Biochemist: How does a binder cover exposed aromatic and aliphatic side chains while accommodating the charges and backbone groups among them? That is the problem at this site on a phorbol-ester/DAG-type domain-containing protein from Panicum virgatum.

The target sequence: MAGSYLRHFADPHMLQRLQYSCTASHTCDICLSKLAGRVGYRCNTCNLDIHEYCADSYKPTITFFAHPWHTLQLSRIPRSGVGWVCDLCEEKCPPGSLVYRCIDCLFDAHPRCTRRFPQTIRSSLHPEHDLRMVPSSGHVCGACRTGLPVWQYVCGGCKVRFHIACVKSG

The starting minibinder, 82 residues long: GNYIKLHIRITKIEEDKRLLEVFYFDEDGEPKEIKKIISKSIAEEVLKLDPTVVKIREVDGIINLKVIGEAEFLDELLELIQ

A model of the two together, with the target as the first chain:
Amino acid sequence: MAGSYLRHFADPHMLQRLQYSCTASHTCDICLSKLAGRVGYRCNTCNLDIHEYCADSYKPTITFFAHPWHTLQLSRIPRSGVGWVCDLCEEKCPPGSLVYRCIDCLFDAHPRCTRRFPQTIRSSLHPEHDLRMVPSSGHVCGACRTGLPVWQYVCGGCKVRFHIACVKSG
Amino acid sequence: GNYIKLHIRITKIEEDKRLLEVFYFDEDGEPKEIKKIISKSIAEEVLKLDPTVVKIREVDGIINLKVIGEAEFLDELLELIQ
């Protein structure tokens, strides 16, 4: 018999567990990173590929601080058509990938973006106080001095602001 | 100026009644919401508030709007719904 199979919420079919070759061109539909040389799960019918780690660790529904009013459901972007846009990082979510979406609302986030940055962090850029992730615009980053996107880290008391990417964990 | 991101949801509850929900973060980054039952005609006026709408979706009689605009938009919205 072929390798082991997994029933997983990401797909209606049984997923085949396999070792991807070191030269495979497949990417994980959850985290968008390469599967080459890694263990993963595949549905040939849906053309779905996900890392073993991603299959185990990403939940079917989550709460996320950037959309605290509702839960987000891991949903597959239709393979035909245009992709969606992550509301946190403003980068494209490609067709056929999985995205955390508020089903009734217009909030979409890459799965990796829901994990990459905590709502509150202490950073060497501003060691005096915690920084909190908030939406705002029209401001300049205190580290790189360029304009800030909607989601940024801010010290409430000092009002200094930073790009998500500029902040280092302390 | 200050810009604000709003999520506005309008749900039909009766022929002449809509549930308006507004979700936003205040100046301190705290999540806030407003819920109010409004008339169909007032809901139609809310939908005419423009040009700050970034995205709109209607599914199963529920309308969702994403708005990024100046803080005055929230004041304008609040005046409209009283």
């Amino acid at each position: 018999m072929a390798g082991s199979y997994l029933r997983h919420f990401a797909d209606p079919h049984m997923l085949q567990r396999l070792q991807y070759s070191c030269t495979a061109s497949h990417t994980c539909d959850i985290c968008l990173s390469k599967l080459a040389g890694r263990v993963g799960y595949r549905c040939n019918t849906c053309n779905l590929d996900i890392h073993e780690y991603c299959a185990d660790s990403y939940k079917p529904t989550i709460t996320f601080f950037a959309h605290p009013w509702h839960t987000l459901q891991l949903s597959r972007i239709p393979r035909s058509g245009v992709g969606w846009v992550c509301d946190l990082c403003e980068e494209k979510c490609p067709p056929g990938s999985l995205v955390y979406r508020c089903i009734d609302c217009l909030f979409d986030a890459h799965p990796r973006c829901t994990r990459r940055f905590p709502q509150t962090i202490r950073s060497s850029l501003h060691p005096e106080h915690d920084l909190r992730m908030v939406p705002s615009s029209g401001h300049v980053c205190g580290a790189c001095r360029t304009g800030l996107p909607v989601w940024q880290y801010v010290c409430g008391g000092c009002k200094v602001r930073f790009h998500i990417a500029c902040v280092k964990s302390g | 100026g200050n810009y604000i991101k709003l999520h506005i949801r309008i749900t039909k509850i009766e022929e002449d009644k809509r549930l308006l929900e507004v979700f936003y973060f205040d100046e301190d980054g705290e999540p806030k919401e407003i819920k109010k039952i409004i008339s169909k005609s007032i809901a139609e006026e809310v939908l005419k508030l423009d040009p700050t709408v970034v995205k709109i979706r209607e599914v199963d009689g529920i309308i969702n709007l994403k708005v990024i605009g100046e803080a005055e938009f929230l004041d304008e919205l609040l005046e409209l719904i009283q």

Structural biologist: Every structure and binding effect we discuss is computed, not measured. Each round makes replacements in the best binder so far, the reference, and is compared with it.

Biochemist: What does I68L do on strand 5?

Structural biologist: Predicted affinity holds level, so I68 stays. Isoleucine has no lasting contact, and leucine only grazes target S137.

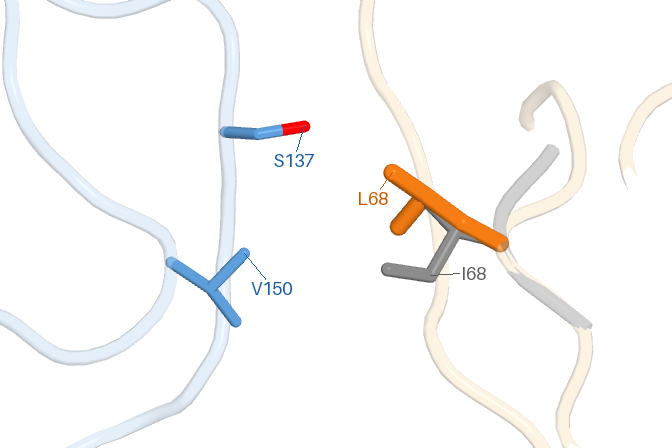
I68L with target S137 and V150; close-ups show the old side chain in gray, the new in orange and target residues in blue. Here and below, any dashes link polar atoms that lie close in one sampled model; the text counts only contacts that most of the models share.

Biochemist: And R9K, on strand 1?

Structural biologist: A predicted gain, making a new reference. Arginine merely brushes target H70 and D104, whereas lysine hydrogen-bonds to the D104 backbone. Binder H7 also gains packing against target L106. The shorter side chain may place its donor group better.

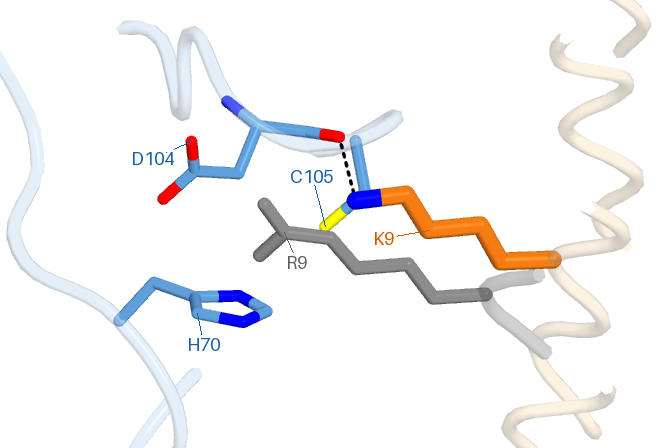
R9K with target H70, D104 and C105.

Biochemist: What about Y24L+K66L, on strands 2 and 5?

Structural biologist: The modelled interaction gets weaker, and both are dropped. K66 forms a salt bridge with target D87, lies against L106 and hydrogen-bonds to its backbone; leucine hardly reaches either residue. The contacts just gained by binder H7 and K9 disappear too. Position 24 skims target W69 either way, so K66L is the more visible suspect, though not isolated.

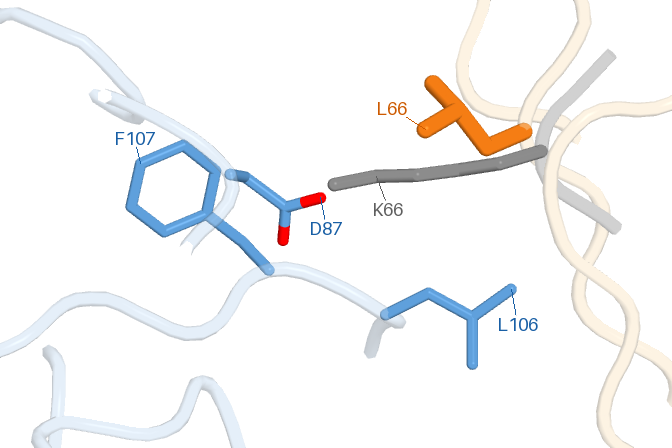
K66L with target D87, L106 and F107.

Biochemist: How does K55A fare on strand 4?

Structural biologist: It ties in the prediction, so K55 remains. Alanine gives up salt bridges to target D87 and D108 and a hydrogen bond to the V85 backbone. Among other shifts, binder K5 pairs with target D87, which may compensate.

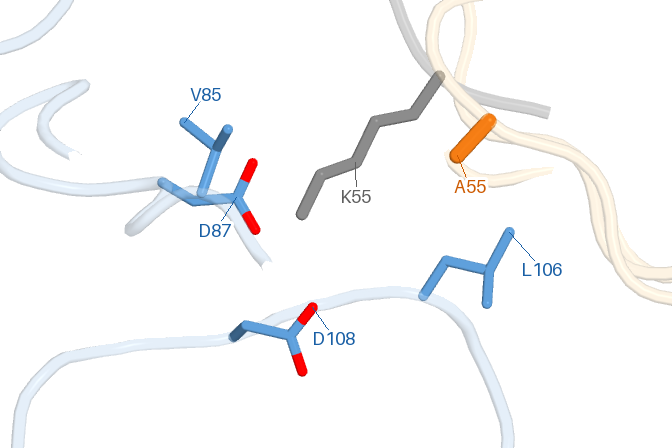
K55A with target V85, D87, L106 and D108.

Biochemist: And H7N+K66V, on strands 1 and 5?

Structural biologist: Predicted affinity increases, and both enter the reference. Valine loses lysine's polar contacts but still rests against target L106. H7 packs against target C105 and L106 and bonds to the latter's backbone, while asparagine makes only glancing contact. Binder K9 switches to a salt bridge with target D104. Compact valine may fit beside that target leucine better than L66 does, but neither replacement can take sole credit.

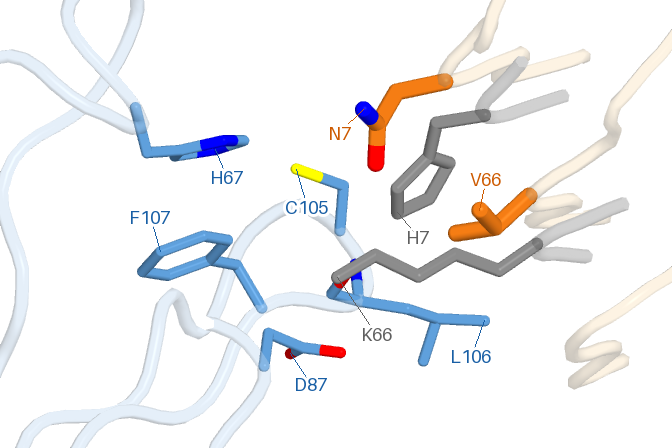
H7N+K66V with target H67, D87, C105, L106 and F107.

Biochemist: What happens with I68V?

Structural biologist: No predicted change, and the reference stands. Both side chains only skim target S137 and V150, suggesting a peripheral position.

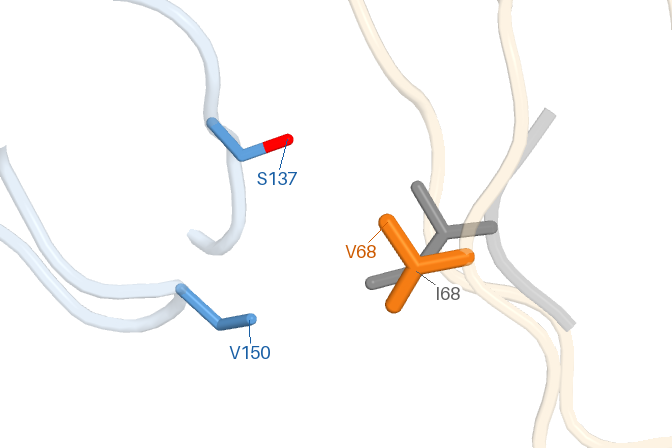
I68V with target S137 and V150.

Biochemist: What about Y24I+R57F, on strands 2 and 4?

Structural biologist: A large predicted loss, so neither is kept. R57 lies against target L106, near the like charge of R101. Phenylalanine removes that charge and contacts target C105 and L106, but binder K55, N64 and V66 all lose their packing on that leucine. The rigid ring may displace its neighbours. Position 24 still just brushes target W69, though it could affect the binder's fold.

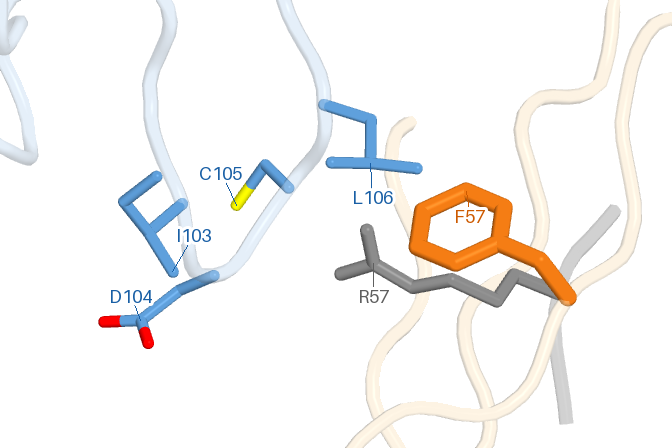
R57F with target I103, D104, C105 and L106.

Biochemist: And R57H?

Structural biologist: The modelled interaction is about as strong, and R57 stays. Histidine keeps the packing against target L106 without the close charge pairing with R101. Apparently that repulsion costs little, and a smaller, polar ring is tolerated.

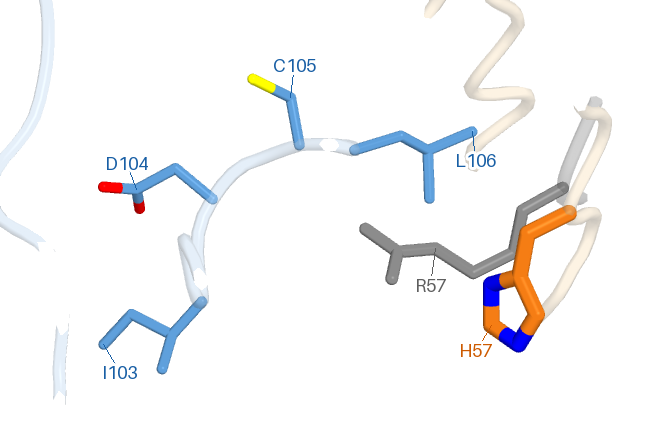
R57H with target I103, D104, C105 and L106.

Biochemist: How does K9I+Y24Q compare?

Structural biologist: It comes out behind in the prediction and is discarded. Isoleucine trades lysine's salt bridge with target D104 for packing against D104 and C105, plausibly a poor exchange beside a carboxylate. Glutamine, like tyrosine, scarcely meets target W69, but its share cannot be separated.

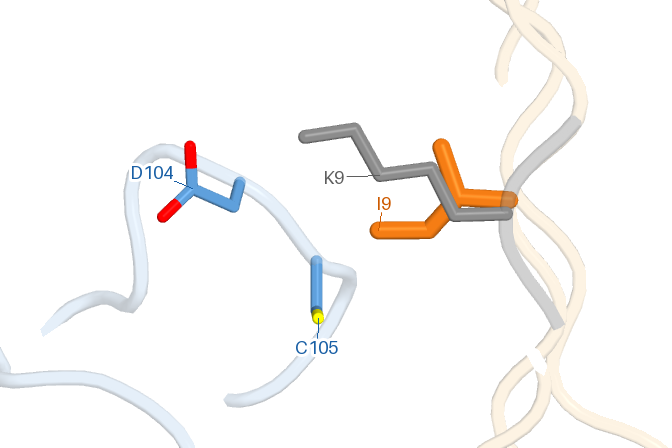
K9I with target D104 and C105.

Biochemist: What of G1N+E33L, at the amino terminus and on strand 3?

Structural biologist: Predicted affinity is essentially unchanged, so neither carries forward. Glycine's backbone hydrogen bond to target H139 gives way to faint contact with S137 and G138. Position 33 only grazes target W69 in either form.

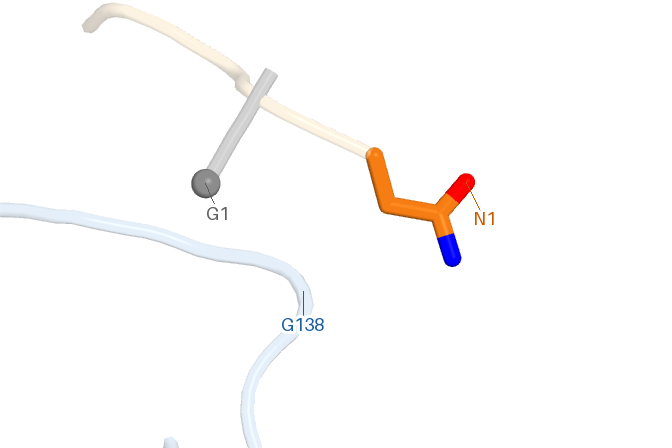
G1N with target G138, the old binder laid onto the new pose.

Biochemist: And N7I+F23G, on strands 1 and 2?

Structural biologist: Predicted affinity decreases, leaving the reference in place. Glycine removes the ring lying against target W69 and H70, and binder K9 loses its salt bridge. Isoleucine packs against target H67, W69 and C105, more contact than asparagine makes, but perhaps too little to repay the missing ring.

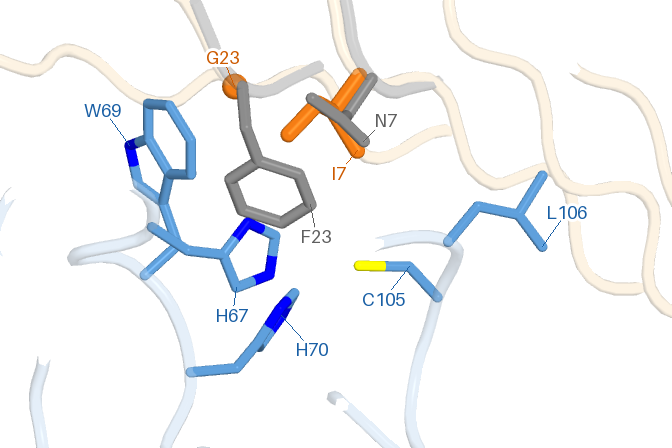
N7I+F23G with target H67, W69, H70, C105 and L106.

Biochemist: What does P31V+K55N do, on strands 3 and 4?

Structural biologist: This round is a predicted draw, and neither is adopted. Valine covers target P68 and W69 as proline does. Asparagine loses the salt bridge to target D87 but stays against L106, again suggesting that position 55 needs no charge.

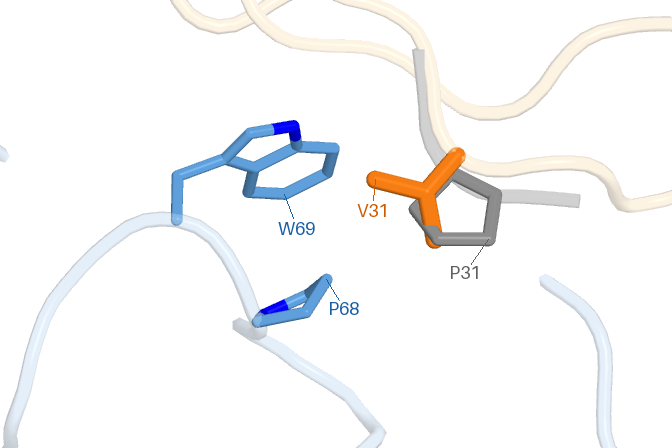
P31V with target P68 and W69.

Biochemist: And E30R, on strand 3?

Structural biologist: The prediction hardly moves, so E30 remains. Glutamate pairs with target R132, while arginine finds no stable partner. Water may screen that salt bridge enough to make it dispensable.

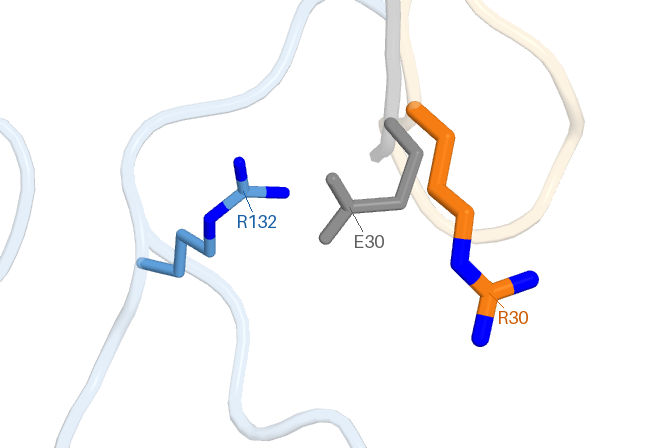
E30R with target R132.

Biochemist: How about F23Y+V67A, on strands 2 and 5?

Structural biologist: The modelled interaction gets stronger, and this becomes the reference. Tyrosine covers target W69 and H70 as phenylalanine does, and position 67 has no lasting target contact before or after. Binder N7 and K9 gain hydrogen bonds to the target backbone, at the cost of K9's salt bridge. That also happens in tied rounds, so the contacts leave this gain unexplained.

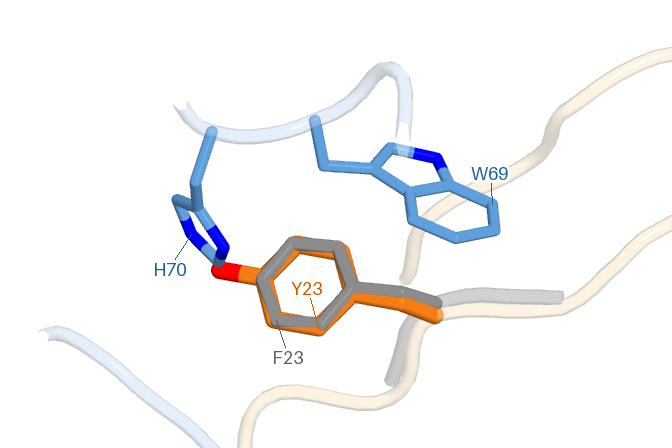
F23Y with target W69 and H70.

Biochemist: And N7H+F25I, on strands 1 and 2?

Structural biologist: It comes out far behind in the prediction, and both are dropped. F25 nestles among target A66, P68, W69, P135 and W151; isoleucine no longer reaches P68. Histidine moves position 7's hydrogen bond from the backbone of target L106 to that of C105, and packs against target H67 and F107. Poorer filling of the hydrophobic patch is a plausible cause, although histidine may contribute.

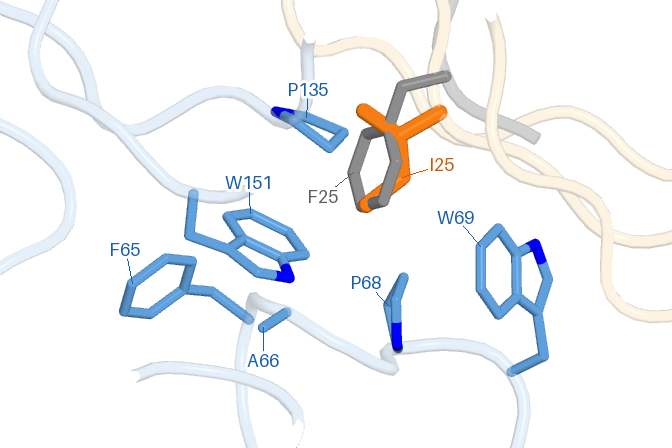
F25I with target F65, A66, P68, W69, P135 and W151.

Biochemist: Which design is best overall?

Structural biologist: The one carrying H7N+R9K+F23Y+K66V+V67A, a large predicted gain over the start, with a confidently modelled interface.

Its sequence: GNYIKLNIKITKIEEDKRLLEVYYFDEDGEPKEIKKIISKSIAEEVLKLDPTVVKIREVDGIINLVAIGEAEFLDELLELIQ

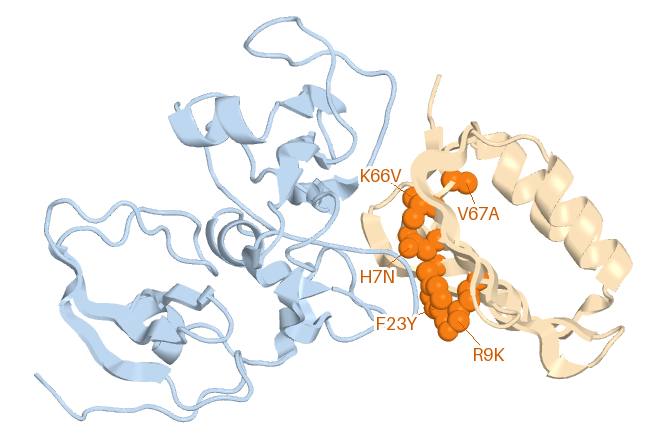
The final complex, with the target pale blue, the binder pale orange and side chains that differ from the start as orange spheres.

Biochemist: So what does this target want from a binder?

Structural biologist: The predictions favor aromatic rings around target W69: binder F25 in the hydrophobic patch and Y23 beside target H70, supported by proline or valine at binder position 31. Along target D104 to L106, they favor hydrogen-bond donors, binder K9 and N7, with compact V66, N64 and arginine or histidine at 57 gathered around the target's leucine. The salt bridges from binder positions 30 and 55 appear dispensable.

They disfavor removing the rings at binder positions 23 and 25, or placing isoleucine at 9, phenylalanine at 57 or leucine at 66. Each warning rests on paired replacements, and the last three all coincide with losing binder Y24, so that tyrosine is safest kept despite its scant target contact.